The target is a DUF3168 domain-containing protein from Vibrio.

Target sequence: MNLEQALNAWLTTLTGLDCYWLKRPEKADNAVVYRCITPGVIPGNLRKTGIREDVYSLTVYHHDPDAGKQLANDIVDKLHEFNGVLNEGTASGYRIQLATLNGGFDQWLENEINPIYQFNLDFVIIH

Starting antibody Fv, with heavy (HC) and light (LC) chains each numbered sequentially: VH: QVQLVQSGAEVKKPGASVKVSCKASGYTFTTYRIHWVRQAPGQGLEWMGYIDPYNGDTKYNEKFKGKATMTSDTSASTAYMELSSLRSDDTAVYYCARNLRYYGALAYWGQGTTVTVSS VL: DIVMTQSPSTLSASVGDRVTITCKASQSIYDFLAWYQQKPGKAPKLLISDASKLQSGVPSRFSGSGSGTEFTLTISSLQPDDFATYFCQQAGGLDFTFGQGTKLEIK

The predicted pose of the binder on its target:
Amino acid sequence: MNLEQALNAWLTTLTGLDCYWLKRPEKADNAVVYRCITPGVIPGNLRKTGIREDVYSLTVYHHDPDAGKQLANDIVDKLHEFNGVLNEGTASGYRIQLATLNGGFDQWLENEINPIYQFNLDFVIIH
Amino acid sequence: QVQLVQSGAEVKKPGASVKVSCKASGYTFTTYRIHWVRQAPGQGLEWMGYIDPYNGDTKYNEKFKGKATMTSDTSASTAYMELSSLRSDDTAVYYCARNLRYYGALAYWGQGTTVTVSS
Amino acid sequence: DIVMTQSPSTLSASVGDRVTITCKASQSIYDFLAWYQQKPGKAPKLLISDASKLQSGVPSRFSGSGSGTEFTLTISSLQPDDFATYFCQQAGGLDFTFGQGTKLEIK
């Protein structure tokens, strides 16, 4: 079990949307995409622990901007400052030392007929 | 004010089908899923499935696959549930419901539609 | 499938009592749990979302707690209007399973 698999299970359970690693299919108007954008290892006093400090981008795509923003806010409410096991009690269980919201952006994608809104959340995940 | 208004009670014979409607008002119909919930006489609540009116996507409780078909008409702000090959144990009250938010708990409920299947 | 198990199935209590209804999930559902009240002949009414968030217009004597696999609904001082059946529900984005219900009888 790796973090990408755990995030897929967790985000799917929370949002009920299709969740994709790296890239959504072109026609997936309502979706969550997650990817590591800054891989890292905690230096210094955590030597040889295998503990990582990665930055993950989580992006909510939705055709309704109010729905998309609400979903993004709900992800923040549940993940910001989280310490514990994602998907605890399942085969997708994965320990996170700390997840911290460290930025993001809201924007809309140009579409000729049906605009899609995106809400990006950058989380620093110590795991 | 969010409202869900369902079609009236139905009495059907075994083998027939029935189509229950759920007309929504007071919000943007395509933003929220519509759920269907069954309650047999004297029994608890059973989640049957939902439809996403934006794209027509459905999710069914496995128990009701092949029995229930969920559709919607966005121009009429109305969701439908059709039950096929009715049996006497399909006698129940059928509710439509909408989530409080874009997911999760069901905050807004229709008044229920009683479907009675008798020979 | 996630199984939601309520206890007790029937509860008898007097006006003014503190009552507690328990709901157990077969696996962790975090705080994705809702509580409903249903009176005979009526649609269910949402009382609590996200395990503990009291809905607008619901009396403050109702409260919810728990996370993970075990959840409770508490009525701090039972009133005659609270005679009803109560349901818990897994209320995430993926699965929407109800508990079997708890009938609260005022005695």

All structures and outcomes here are computed predictions, plausible but untested by experiment.

The first mutant is LC Y30T+D31E. LC Y30 rests against target W10 and hydrogen-bonds to the backbone of target N87, while LC D31 forms a salt bridge with target K78. Computed binding goes down sharply, so the starting design remains the current lead. The model finds no reliable placement for the antibody. Glutamate keeps the negative charge, which makes the lost aromatic ring the likelier cause, though the swaps are not separated.

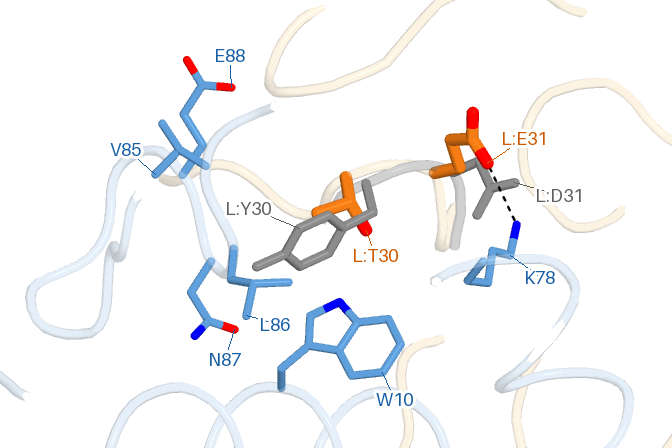
LC Y30T+D31E near target W10, K78 and N87, with old side chains in gray, new ones in orange and target residues in blue. Each close-up shows one of several predicted models, with close polar atoms joined by dashes; a bond that most other predictions lack is treated as absent in the text.

In HC T31N + LC Y30W, the same tyrosine changes along with a threonine that hydrogen-bonds to target D64. This mutant comes out far ahead in the prediction and becomes the current lead. LC W30 gives up the bond to target N87 but lies against target W10, T13, L14 and K78, and HC N31 bonds to both target H63 and D64. Elsewhere, HC Y102 trades target D66 and Q70 for L17 and H62, and LC G93 loses a backbone bond to target T13. The broader ring and the added hydrogen bonding may both help.

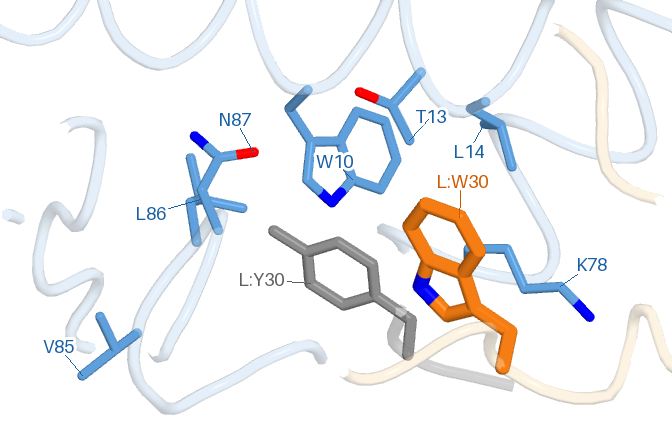
LC Y30W among target W10, T13, L14 and K78.

HC Y103F + LC L94I alters a tyrosine that touches target L71 and hydrogen-bonds to target D74, and a leucine lying against target T13 and G16. The pair falls behind the current lead in the prediction. HC F103 still meets target L71 and D74, and LC I94 adds target T12. Phenylalanine has no hydroxyl to offer the aspartate, a plausible cost, although isoleucine's different branching could also matter.

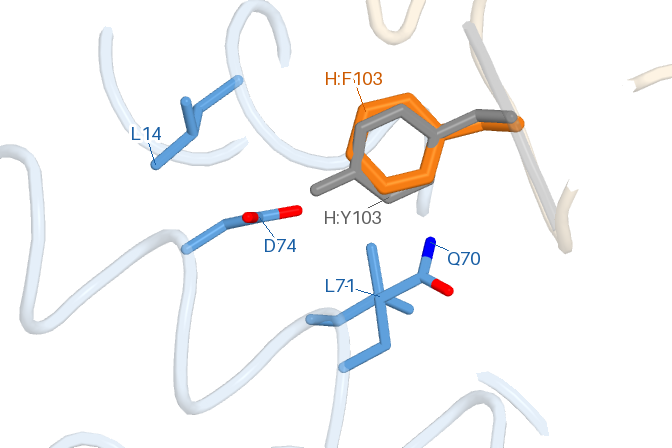
HC Y103F beside target L71 and D74.

LC W30Y+L94R replaces the tryptophan covering target W10, T13, L14 and K78, and the leucine at target T13 and G16. Computed binding drops steeply. LC Y30 returns to target W10 and N87, while LC R94 bonds to the backbone of target G16 and forms a salt bridge with target D18. HC Y102 loses target L17 and H62. The new polar contacts apparently cannot make up for the lost packing.

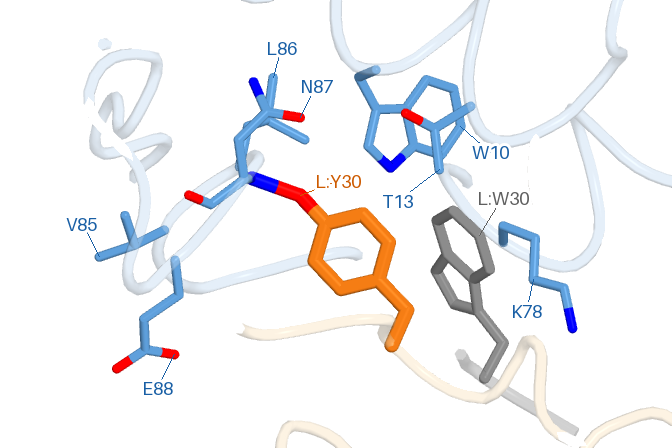
LC W30Y with target W10, K78 and N87.

HC N55D + LC W30A changes an asparagine with no steady target partner and the tryptophan beside target W10 and L14. The prediction puts it far behind, with no dependable binding geometry. Alanine probably leaves that hydrophobic patch uncovered, though the added negative charge may contribute.

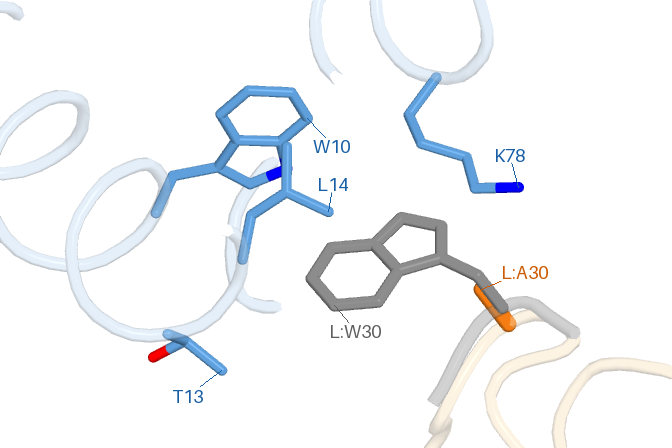
LC W30A laid onto the earlier design's pose, near target W10, T13, L14 and K78.

HC N31T + LC L94R swaps the asparagine bonded to target H63 and D64 and the leucine against target T13 and G16. Computed binding goes down. HC T31 keeps only target D64, LC R94 again pairs with target D18, and HC Y102 again loses target L17 and H62. The same arginine fares worse alongside LC W30Y, suggesting that the tryptophan contributes more to the current lead than the asparagine does.

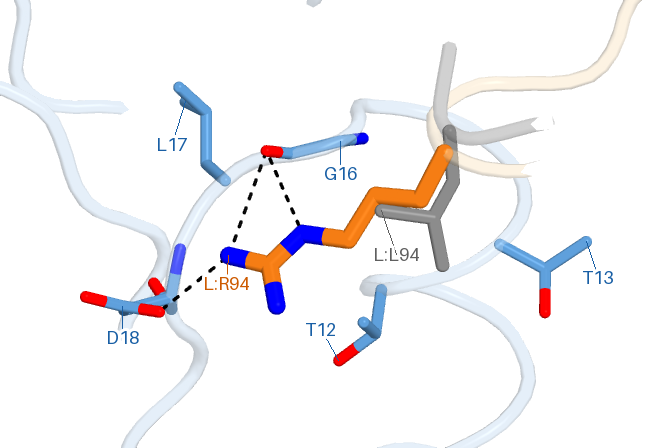
LC L94R near target T12, G16 and D18.

With HC N31T + LC W30D, the swaps fall on the asparagine at target H63 and D64 and the tryptophan spanning target W10 and K78. This mutant comes out far behind in the prediction, and its position on the target is uncertain. Aspartate could in principle pair with the lysine, but it is probably too small and polar for the neighboring hydrophobic surface.

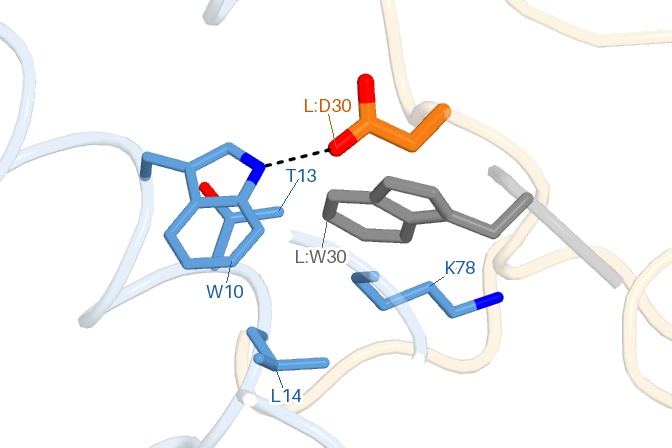
LC W30D with target W10, T13, L14 and K78.

HC Y103F + LC F32N changes the tyrosine bonded to target D74 and a phenylalanine resting on target L14 and K78. There is a large fall in computed binding. HC F103 contacts target Q70, L71 and D74 without the hydrogen bond, and LC N32 only grazes target L14. Since the loss exceeds that of HC Y103F + LC L94I, the ring at LC 32 likely provides useful hydrophobic cover.

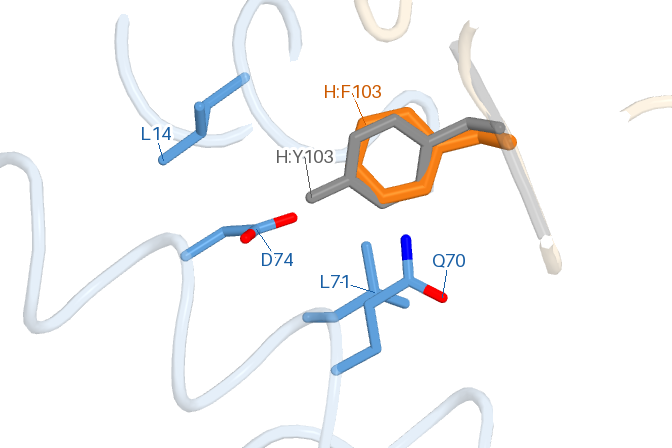
HC Y103F among target L14, Q70, L71 and D74.

HC Y103F + LC W30P takes the tyrosine at target L71 and D74 together with the tryptophan at target W10 and L14. It lands far behind in the prediction, which yields no trustworthy complex. Proline offers little surface and restricts the backbone, so it may distort the loop as well as uncover the patch.

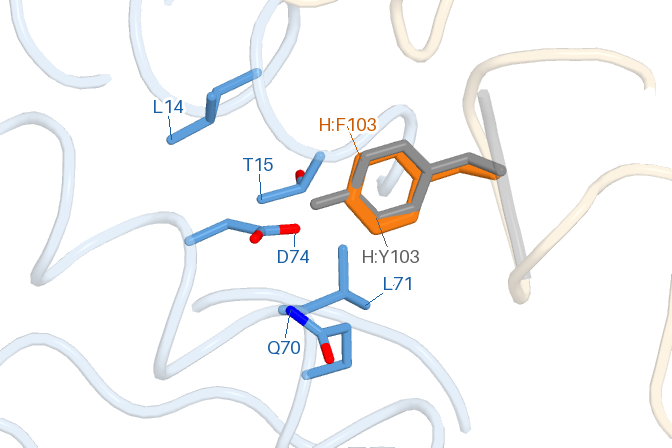
HC Y103F near target T15, L71 and D74.

In LC W30M+L94E, the old tryptophan touches target W10, T13, L14 and K78, and the old leucine touches target T13 and G16. Computed binding goes far down, and the new contacts cannot be read reliably. Flexible methionine may be a poor substitute for a flat ring, and glutamate may be repelled by target D18.

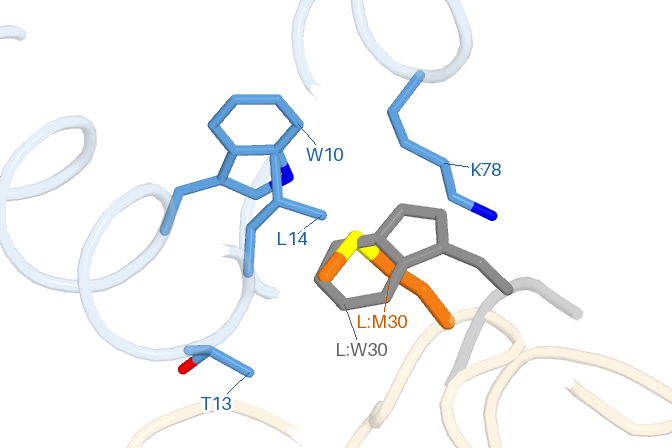
LC W30M beside target W10, T13, L14 and K78.

HC N31H+R101Y replaces the asparagine bonded to target H63 and D64 and an arginine lying along target Q70. The mutant trails far behind in the prediction, without a settled placement. Two rigid rings might crowd this edge of the site, but there are no contacts to confirm that.

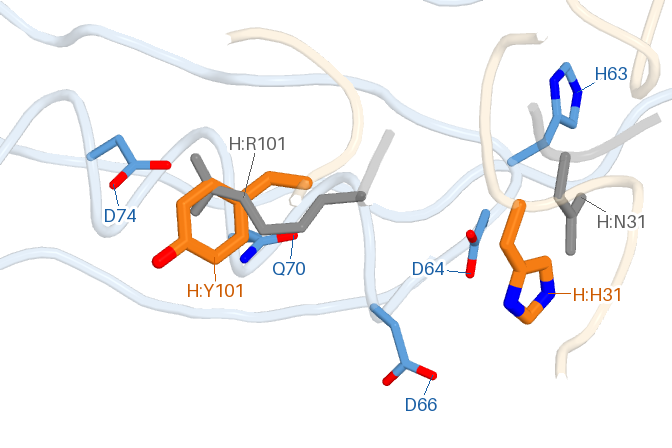
HC N31H+R101Y with target H63, D64, Q70 and D74.

HC N31V+Y103F changes two hydrogen-bonding side chains, the first at target H63 and D64 and the second at target D74. Computed binding falls a long way. HC V31 merely touches target D64, HC F103 sits against target L14, T15 and L71, and LC W30 loses target L14. Stripping polar partners from both target aspartates probably compounds the cost.

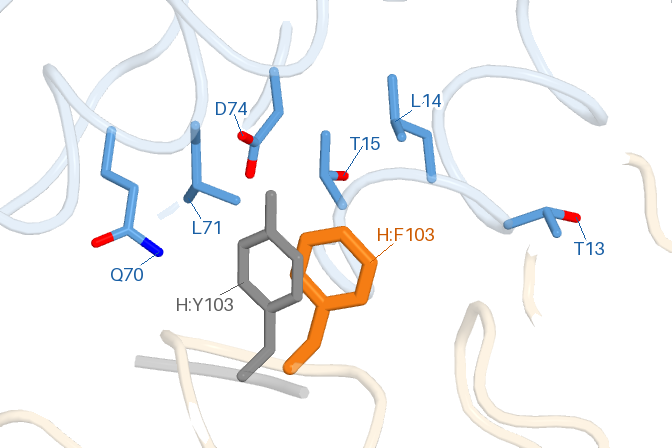
HC Y103F with target L14, T15, L71 and D74.

HC R33F+Y103F swaps an arginine that hydrogen-bonds to the backbone of target G16, along with the tyrosine bonded to target D74. In the prediction it comes out far behind, and no convincing arrangement emerges. Neither phenylalanine side chain can donate a hydrogen bond, so both anchors are presumably lost.

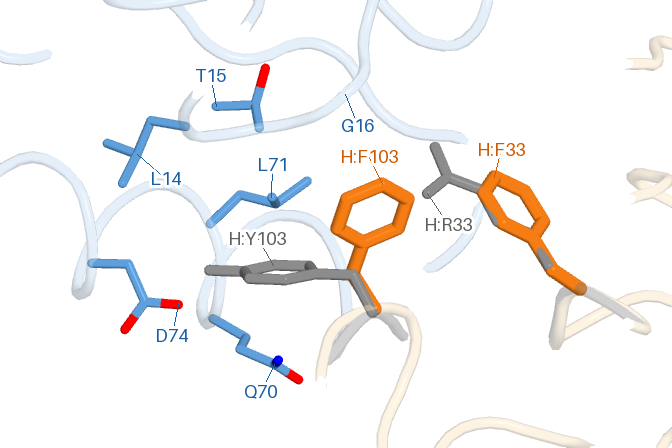
HC R33F+Y103F laid onto the earlier design's pose, near target G16, L71 and D74.

HC Y103L + LC W30H alters the tyrosine at target L71 and D74 and the tryptophan across target W10, T13, L14 and K78. Computed binding goes down heavily. HC L103 touches target T15 and L71 but cannot bond to D74. LC H30 hydrogen-bonds to target W10 and reaches target F82, yet leaves the rest of the patch. Each smaller residue seems to do only part of its predecessor's job.

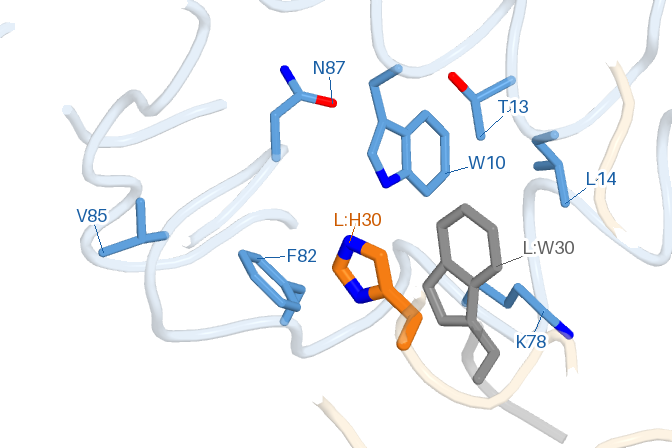
LC W30H near target W10, L14, K78 and F82.

HC R101H+Y102W replaces the arginine along target Q70 and a tyrosine that sits among target L17, H62, A67 and L71, hydrogen-bonding to H62. The mutant comes out ahead in the prediction, and both swaps join the current lead. HC H101 and W102 keep the same partners, including the hydrogen bond, so the contacts alone do not explain the gain. Tryptophan may fill the hollow more fully, but either swap could be responsible.

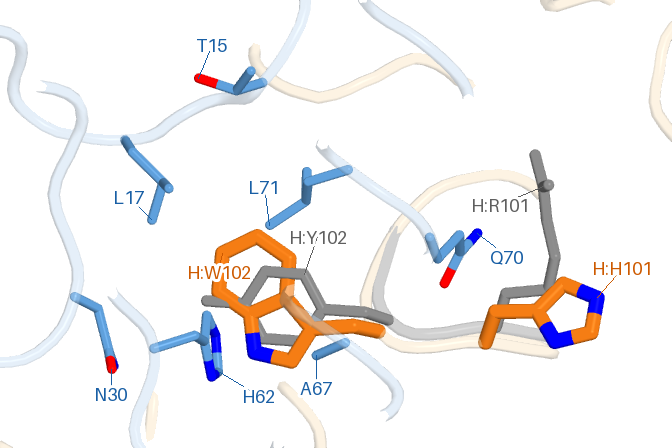
HC R101H+Y102W among target L17, H62, A67, Q70 and L71.

HC W102P + LC G93S changes that tryptophan at target L17, H62, A67 and L71, and a glycine that lightly brushes target T13 through G16. Computed binding goes down sharply, leaving the bound geometry unresolved. Proline would remove both the aromatic surface and its hydrogen bond, and serine may lack room so close to the target.

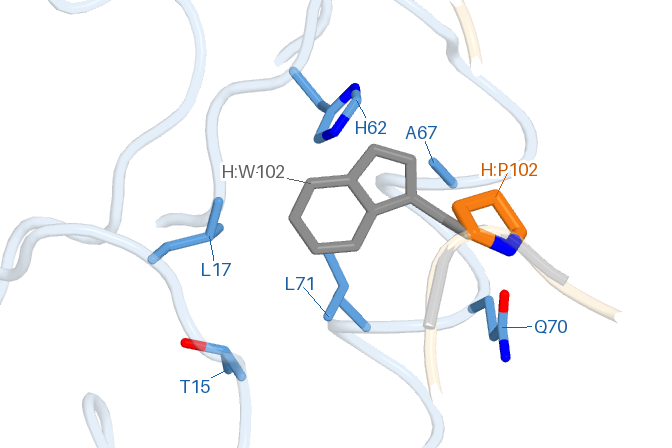
HC W102P laid onto the earlier design's pose, near target L17, H62, A67 and L71.

HC R33K + LC L94R swaps the arginine bonded to the backbone of target G16 and the leucine against target T13 and G16. The prediction places it far behind the current lead, with no credible pose. Other mutants carrying LC R94 keep a defined pose, which hints that HC 33 needs arginine's reach and bonding geometry as well as any benefit from its charge.

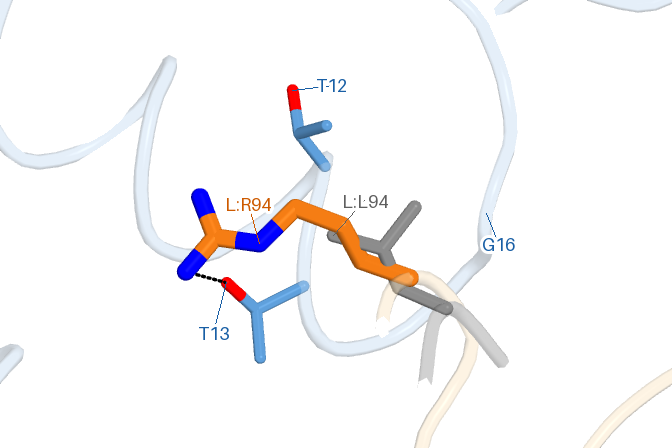
LC L94R beside target T12, T13 and G16.

The best design overall carries HC T31N+R101H+Y102W and LC Y30W. It comes out far ahead of the starting antibody in the prediction, and its modelled interface is moderately confident.

Its sequence: VH: QVQLVQSGAEVKKPGASVKVSCKASGYTFTNYRIHWVRQAPGQGLEWMGYIDPYNGDTKYNEKFKGKATMTSDTSASTAYMELSSLRSDDTAVYYCARNLHWYGALAYWGQGTTVTVSS VL: DIVMTQSPSTLSASVGDRVTITCKASQSIWDFLAWYQQKPGKAPKLLISDASKLQSGVPSRFSGSGSGTEFTLTISSLQPDDFATYFCQQAGGLDFTFGQGTKLEIK

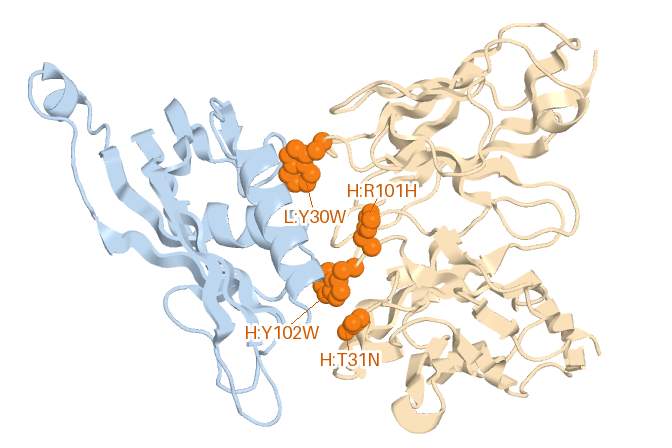
The whole final complex, with the target in pale blue, the binder in pale orange and side chains that differ from the start as orange spheres.

Against this target, the predictions favor large aromatic side chains on two neighboring patches. Tryptophan at LC 30 covers target W10, T13, L14 and K78, supported by LC F32. Tryptophan at HC 102 lies among target L17, H62, A67 and L71, with HC H101 alongside at target Q70. Because the swaps come in pairs, each individual preference is an inference.

Around those rings, the predictions favor specific polar partners: asparagine at HC 31 for target H63 and D64, arginine at HC 33 for the backbone of target G16, and tyrosine at HC 103 for target D74. The best design also retains LC D31 paired with target K78, LC L94 against target T13 and G16, and the untested HC Y54 bonded to target D29.

The predictions disfavor mutants that shrink or remove the rings at LC 30, LC 32 or HC 102, drop the hydroxyl at HC 103, or put a charge at LC 94, even one that gains a salt bridge. Broad aromatic packing with its surrounding hydrogen bonds intact gives the best computed binding.